The target is a ricin-type beta-trefoil lectin protein from Actinomycetes, possibly a single domain of it.

Target sequence: MSRTRKRQMIRAAAVTGAALFTLAAGLTAPAHATPAAPGSFFTIRPDHARGSMCLDVAHASAAHGADVVQARCTPGNRNQHWTLVPLGGNLFEIRPRHAGNKCLDVANASRAHGADVIQGGRCTGGSNQAWFFRGSTETSRGQVVPSIGGLVEVRPSHARSMCLDVAHLSIAHGANVLQGRCWNGPNQLWRFTPAR

Starting nanobody, numbered sequentially along the chain: QVQLVESGGGLAQAGGSLRLSCAASGRTSSIAVMAWFRQPPGKEREFVAAGNFEEGLTYYADSVKGRFTISRDNAKNTVYLQMNSLKPEDTAVYYCAAEAKYYTNPNDPFDYWGQGTQVTVSS

Structure prediction before any mutation:
Amino acid sequence: MSRTRKRQMIRAAAVTGAALFTLAAGLTAPAHATPAAPGSFFTIRPDHARGSMCLDVAHASAAHGADVVQARCTPGNRNQHWTLVPLGGNLFEIRPRHAGNKCLDVANASRAHGADVIQGGRCTGGSNQAWFFRGSTETSRGQVVPSIGGLVEVRPSHARSMCLDVAHLSIAHGANVLQGRCWNGPNQLWRFTPAR
Amino acid sequence: QVQLVESGGGLAQAGGSLRLSCAASGRTSSIAVMAWFRQPPGKEREFVAAGNFEEGLTYYADSVKGRFTISRDNAKNTVYLQMNSLKPEDTAVYYCAAEAKYYTNPNDPFDYWGQGTQVTVSS
Repeated sequence: MSRTRKRQMIRAAAVTGAALFTLAAGLTAPAHATPAAPGSFFTIRPDHARGSMCLDVAHASAAHGADVVQARCTPGNRNQHWTLVPLGGNLFEIRPRHAGNKCLDVANASRAHGADVIQGGRCTGGSNQAWFFRGSTETSRGQVVPSIGGLVEVRPSHARSMCLDVAHLSIAHGANVLQGRCWNGPNQLWRFTPAR
Repeated sequence: QVQLVESGGGLAQAGGSLRLSCAASGRTSSIAVMAWFRQPPGKEREFVAAGNFEEGLTYYADSVKGRFTISRDNAKNTVYLQMNSLKPEDTAVYYCAAEAKYYTNPNDPFDYWGQGTQVTVSS
């Protein structure tokens, strides 16, 4: 079970007039966090941009090798909506909605810090197209997925010390997204938020 | 091609303040991000603060938010870490780090590191 909110409870206490509200104002604890279920669509938002930016396939391109960037979140943009397709072993393809036969891909299966992340032309199940999550996670059908609204690293299977990364902590529209060695920076922490 | 030199470390009392400096020299126009890390005794190096100063953006680890401030003096190519309300838990070697605009080290998230400066906070 991921992190939950505690319930604020109002308790009308008739103790004394001056101390009547020993409201253990309990937040209603959510029974459990909501997993980012495979098959549903999400925006994937870097923490450093405070919810304003989304993982995006540039220009909604359907091409192999299309740039993956940070872009201003725009409602309805299917090139900013992503779904998880299980590969087993807590590994997932991350597929864009506008081109559902394409995958988030580390170019050339590079293991280097700074390698480009792109839209890959076919989802092959290759380890540079297989991703796992660390951080605020939940279980969905036996697989470890992000908790909705929680922060996770998104890590490629072929280079497990690397993270999905917005270059230079930039908040610019169009800033490059790359594979960066994980250092716990806010540009390497992502929130999954339901998309319509 | 970029050298980073920290200064300003030393001994402080709990509740006190220190200001660390990181002087950058060499090809400083090639720097995209400046950051501070620290290594407490017996622990791994951990993120403290970072800035993309061209974009006017600063970020802090939760443990130092509201107490520490990263800033830059452009004229002197110097980055500062103002550390207020110091706690014994802030005791560590503090390192300045820089990320280049063109990634040059495939094995390190930051391309340049200083040698570190000791900060000791007594109770």

All structures and shifts in binding described here are computed, and none has been confirmed by measurement.

Phe110Asn leaves the binder a roughly equally good binder in the prediction. In CDR3, Phe110 rests against target Trp183, whereas Asn110 lies against target His113 and hydrogen-bonds to its backbone. Binder Glu99 shifts its hydrogen bond from target His168 to His113 and nears the like-charged target Asp165. Binder Ala100 gains a backbone hydrogen bond to His168, while binder Pro106 loses target Ala112 and its backbone bond to His113. Gains and losses may cancel, and the starting design remains the running best.

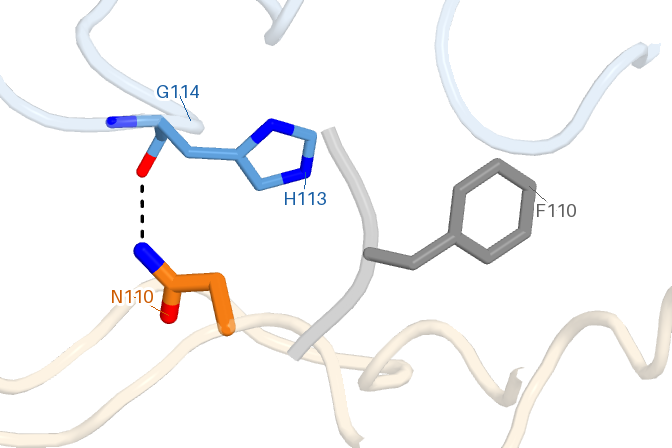
Phe110Asn near target His113 and Gly114, with the old binder laid onto the new pose, the old side chain gray, the new one orange and target residues blue. The close-ups each come from a single predicted structure, whose polar contacts are dashed; the description keeps to bonds found in a majority of the models.

With Phe110Tyr installed, the binder is expected to prove inferior. Tyrosine adds only a hydroxyl to the ring that meets target Trp183, but the mutant cannot be placed reliably on the target, so the cause is uncertain. Phe110 stays.

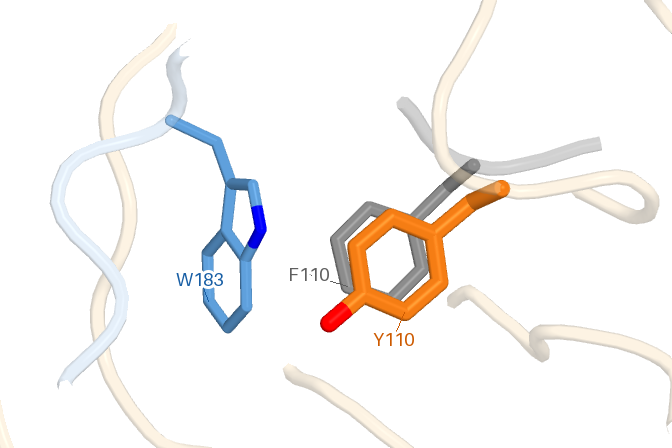
Phe110Tyr beside target Trp183.

The mutant Asn52Phe/Asn107Asp is predicted to bind more weakly than the running best and is dropped. Asn52 in CDR2 hydrogen-bonds to the backbone of target His168, which a phenylalanine side chain cannot do. Asn107 in CDR3 bonds to target Arg181 through its own backbone. With no dependable model of the mutant complex, neither change can be singled out.

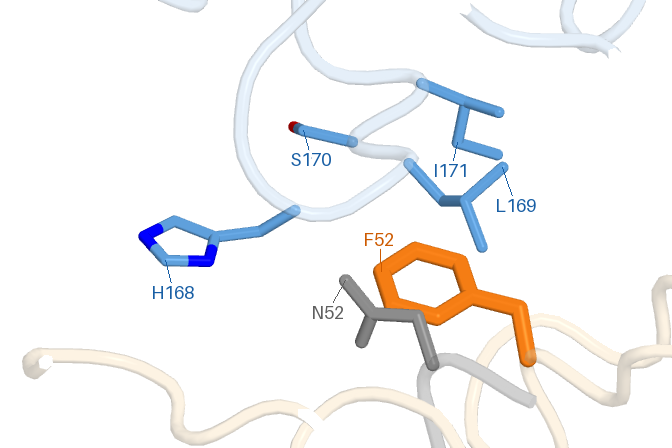
Asn52Phe with target His168, Leu169, Ser170 and Ile171.

Where Pro109Leu/Phe110Leu is made, the computed affinity slips. Both original CDR3 residues lie against target Trp183, and Pro109 also meets target Arg181. Leucines keep the hydrophobic character but give up proline's rigidity and phenylalanine's flat face, either of which may matter. The mutant's placement is uncertain, and it is set aside.

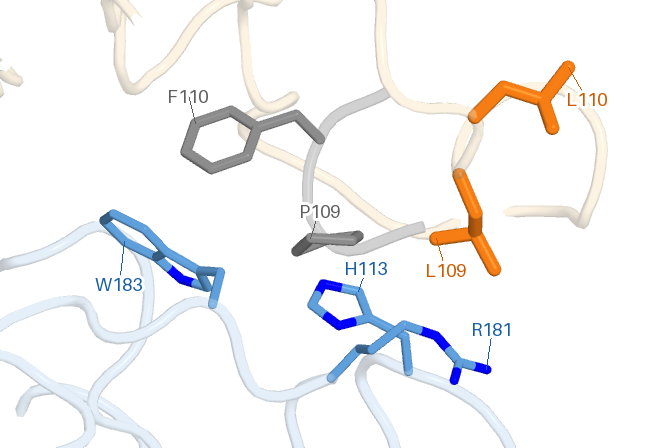
Pro109Leu/Phe110Leu laid onto the earlier design's pose, with target His113, Arg181 and Trp183.

Ala50Phe likely gives a poorer binder than the running best, by prediction. Ala50 in CDR2 only grazes target Leu169 and Trp183. A large ring may not fit this gap, although no reliable pose emerges to show a clash. Alanine is retained.

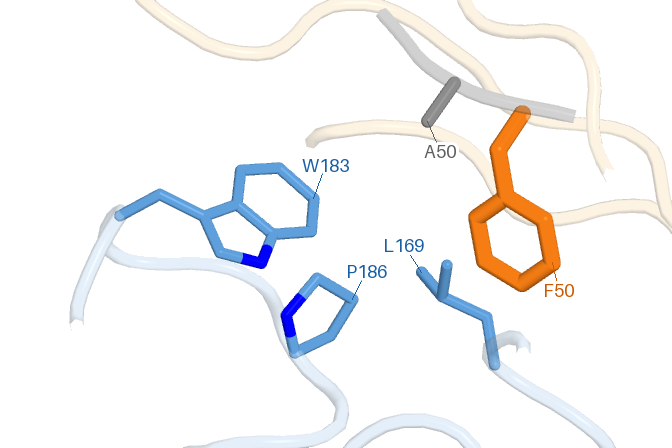
Ala50Phe with target Leu169, Trp183 and Pro186.

Due to Glu99Lys/Pro109Ser, the modelled interaction is undermined. In CDR3, Glu99 touches and hydrogen-bonds to target His168, and Pro109 sits against target Arg181 and Trp183. The pair reverses a charge and removes a nonpolar ring. Either could be costly, but the binding mode is unresolved. Neither change is kept.

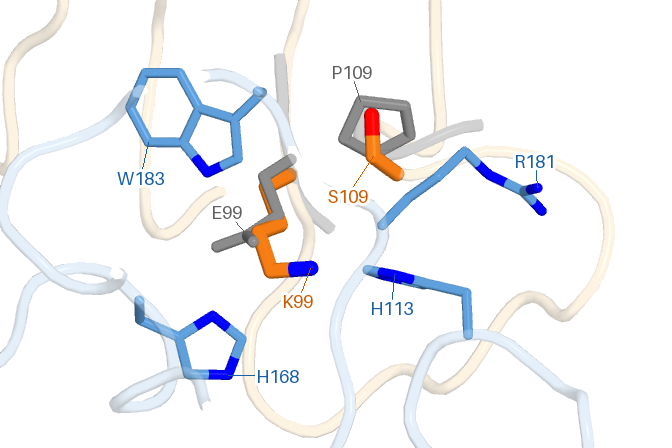
Glu99Lys/Pro109Ser with target His113, His168, Arg181 and Trp183.

Lys101Arg leaves the binder about as strong in the prediction. Lys101 in CDR3 brushes target His168, and Arg101 hydrogen-bonds to it through the binder backbone. That bond needs no guanidinium group, and the positive charge is conserved, which may explain the lack of effect. The running best is unchanged.

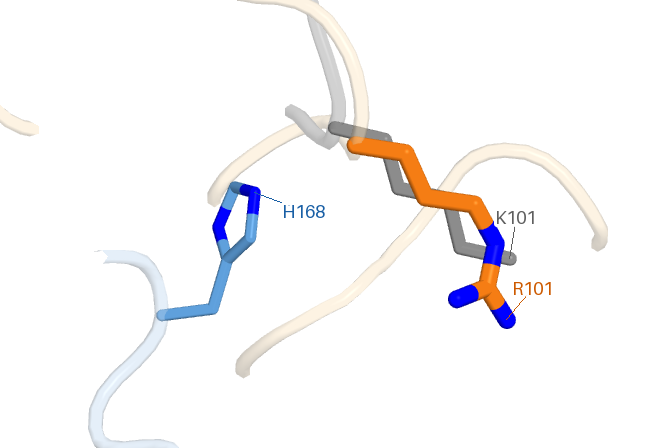
Lys101Arg beside target His168.

With Thr28Leu/Asp108Gly installed, the binder is predicted to prove far superior. Position 28 in CDR1 has no lasting target contact with either residue, and position 108 in CDR3 only skims target His113 and Arg181 before and after. Nearby, binder Pro109 gains a backbone hydrogen bond to His113, and binder Pro106 loses touch with target Ala112. Glycine may let the loop settle more favorably, but the two changes are not separated. This mutant becomes the running best.

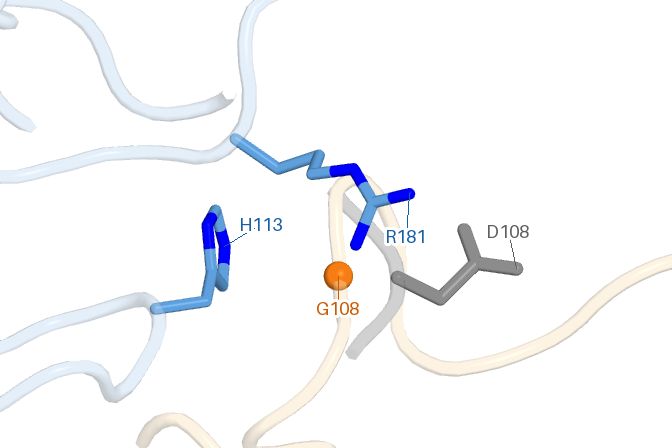
Asp108Gly with target His113 and Arg181.

The mutant Tyr59Glu/Phe110Ile is computed to bind far more weakly than the running best and is discarded. Tyr59 in CDR2 lies against target His48, Leu169 and Pro186, and in the running best it hydrogen-bonds to the His48 backbone. Glutamate would bring a charge to this largely nonpolar patch, while isoleucine removes the ring facing target Trp183. Both explanations are tentative, as the mutant has no trustworthy pose.

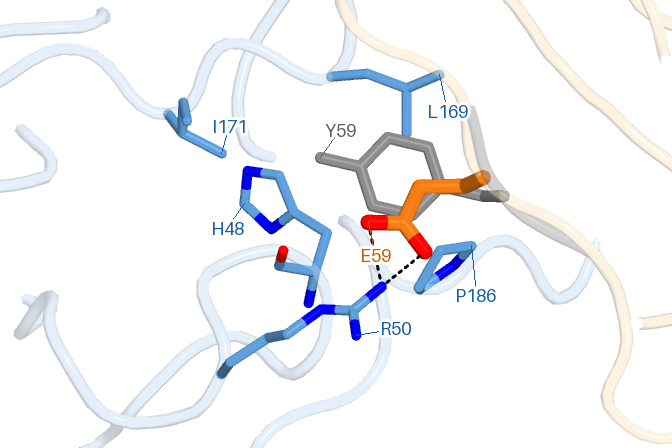
Tyr59Glu with target His48, Arg50, Leu169, Ile171 and Pro186.

Where Asn105Val is made, the predicted affinity slips. Both residues make only glancing contact with target His113, so the contacts do not explain the loss. A beta-branched, nonpolar residue may suit the shape of CDR3 less well. Asn105 stays.

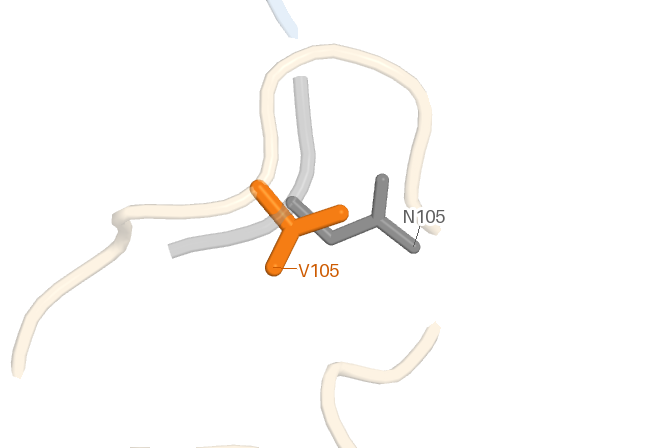
Asn105Val, with the old binder laid onto the new pose and no target residue close enough to draw.

Asn107Thr yields a binder likely on par with the running best, according to the prediction. The hydrogen bond to target Arg181 comes from the CDR3 backbone and survives, which probably explains why another small polar side chain is tolerated. The change is not adopted.

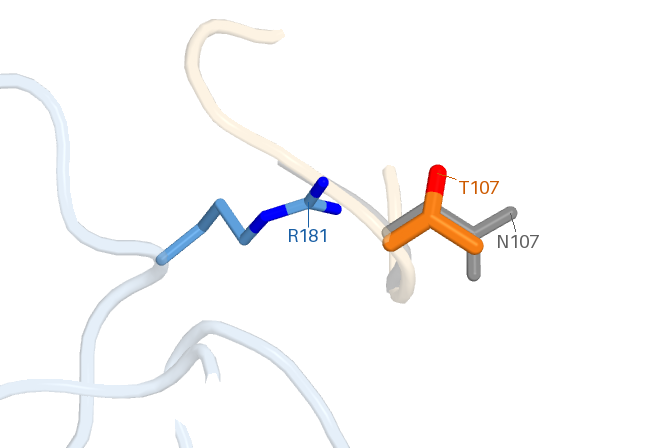
Asn107Thr beside target Arg181.

Due to Met34Glu/Thr104Gln, the computed interaction is reinforced. Neither position 34 in CDR1 nor position 104 in CDR3 touches the target consistently, before or after, so the contacts leave the gain unexplained. Position 34 usually points into a nanobody's core, where a charge would warrant a check on folding. Both changes enter the running best.

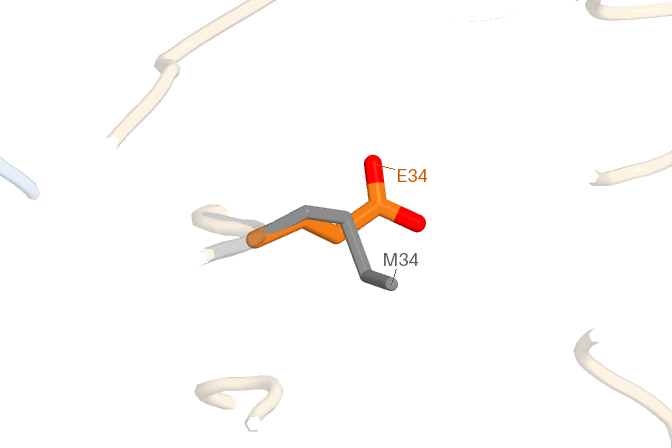
Met34Glu, with no target residue close enough to draw.

Ala100Ser/Phe110Tyr leaves the binder far weaker in the prediction. In CDR3, Ser100 grazes target His168 as alanine does, and Tyr110 still meets target Trp183. Each change adds a hydroxyl with no new hydrogen bond to the target. The earlier loss with Phe110Tyr alone suggests that tyrosine contributes, though serine may too. The mutant is dropped.

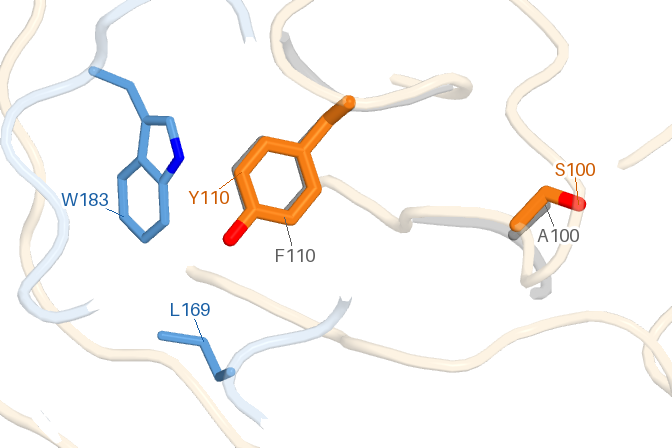
Ala100Ser/Phe110Tyr with target Leu169 and Trp183.

With Val33His/Tyr103Leu installed, the binder is expected to prove far inferior. His33 in CDR1 keeps valine's contacts with target His168 and Leu169. In CDR3, however, Tyr103 spans target His113, Gly114, His168 and Leu178, and Leu103 holds none of them, although binder Pro109 now leans against His113. Loss of the aromatic ring is the likelier cause, but it is not tested alone. Neither change is kept.

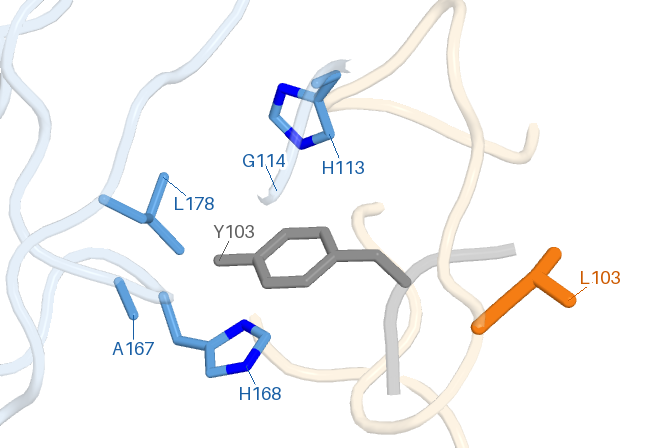
Tyr103Leu with target His113, Gly114, Ala167, His168 and Leu178.

The mutant Leu28Thr/Gly108Asp is predicted to bind far more weakly than the running best. It restores the starting residues at both sites, and their own contacts remain absent or marginal. Binder Pro106 regains target Ala112, while binder Asn107 loses its backbone hydrogen bond to target Arg181. This supports the value of Leu28 and Gly108 as a pair, perhaps through the shape of CDR3, and both stay.

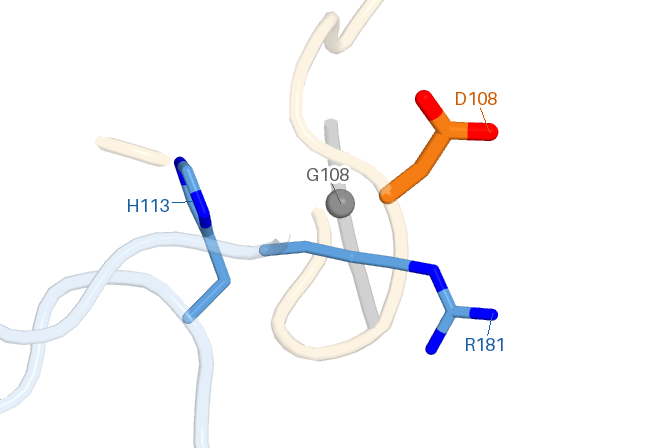
Gly108Asp with target His113 and Arg181.

Where Asn52Asp/Phe110Arg is made, the modelled affinity falls sharply. Aspartate lacks the donor group with which binder Asn52 may bond to the backbone of target His168, and arginine puts a flexible cation in place of the ring against target Trp183. The complex is too uncertain to apportion the loss, and the mutant is set aside.

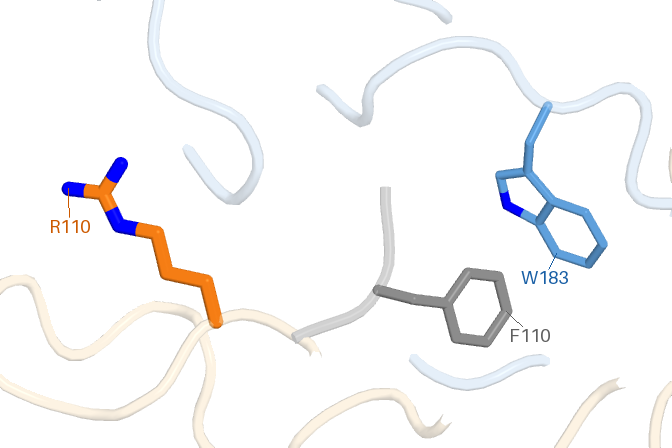
Phe110Arg laid onto the earlier design's pose, beside target Trp183.

Ala100Gly/Lys101Ser likely makes a poorer binder than the running best, as computed. Position 100 skims target His168 either way. Lys101 has a backbone hydrogen bond to His168 in the running best, whereas Ser101 retains only light contact. The smaller residues may loosen this stretch of CDR3. The pair is not carried forward.

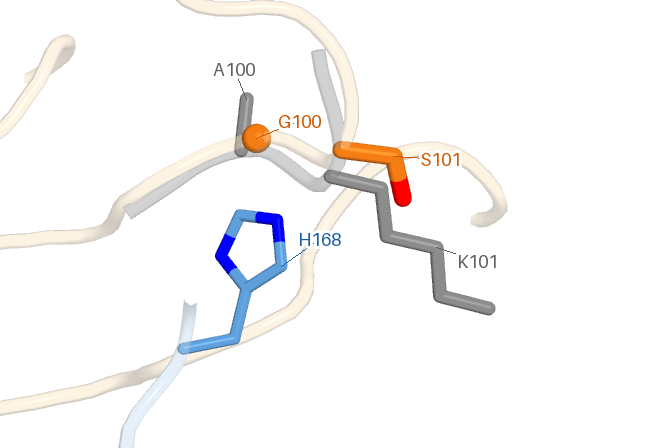
Ala100Gly/Lys101Ser beside target His168.

Due to Leu57Val, the predicted interaction is reinforced. Both CDR2 residues rest against target Ile171, so no new contact accounts for the gain. The shorter, beta-branched valine may fit this hydrophobic neighbor more neatly or steady its own strand. The change is kept.

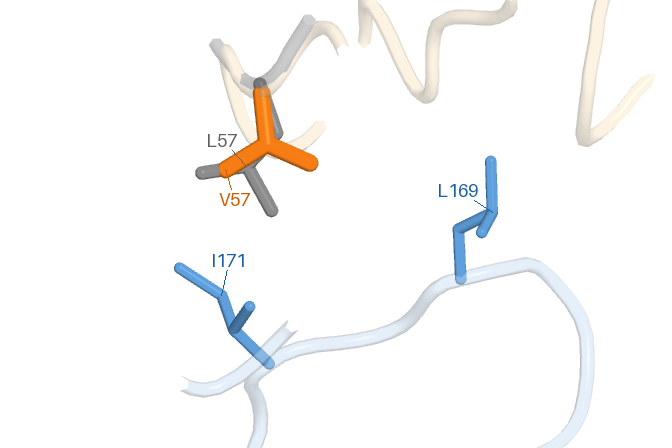
Leu57Val with target Leu169 and Ile171.

The overall best design is Thr28Leu/Met34Glu/Leu57Val/Thr104Gln/Asp108Gly, which has a confidently modelled interface and is predicted to bind far more strongly than the starting design.

Final sequence: QVQLVESGGGLAQAGGSLRLSCAASGRLSSIAVEAWFRQPPGKEREFVAAGNFEEGVTYYADSVKGRFTISRDNAKNTVYLQMNSLKPEDTAVYYCAAEAKYYQNPNGPFDYWGQGTQVTVSS

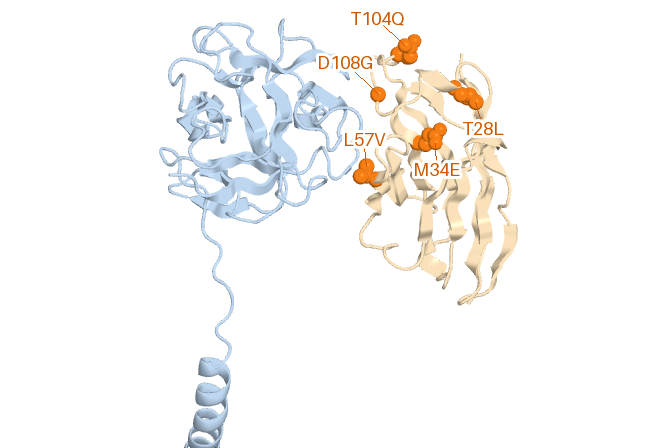
The final complex, with the target pale blue, the binder pale orange and side chains that differ from the start shown as orange spheres.

The predictions favor a binder that covers the target's His168 to Ile171 loop and Trp183. Around target His168, they favor small nonpolar residues at binder positions 32 and 33, hydrogen bonds from Asn52, Glu99 and the Lys101 backbone, and an aromatic Tyr103 that also reaches target His113, Gly114 and Leu178. Binder Glu55 hydrogen-bonds to target Ser170 and the Ile171 backbone, a compact hydrophobic Val57 meets Ile171, and Tyr59 covers target His48, Leu169 and Pro186. Target Trp183 is surrounded by nonpolar binder residues: framework Phe37 and Phe47, Ala50, Pro109 and Phe110. Binder Pro106 and Asn107 hold target His113 and Arg181 through backbone hydrogen bonds.

Away from these contacts, the predictions favor Gly108 with Leu28, and Glu34 with Gln104, each supported only as a pair. Asn110, Arg101 and Thr107 are each tolerated in the binder without gain. The predictions disfavor a bulky ring at binder position 50, valine at 105 and tyrosine at 110. On the less direct evidence of paired changes, they also disfavor replacing Asn52, Tyr59, Glu99, Tyr103 or Pro109, or shrinking positions 100 and 101 together.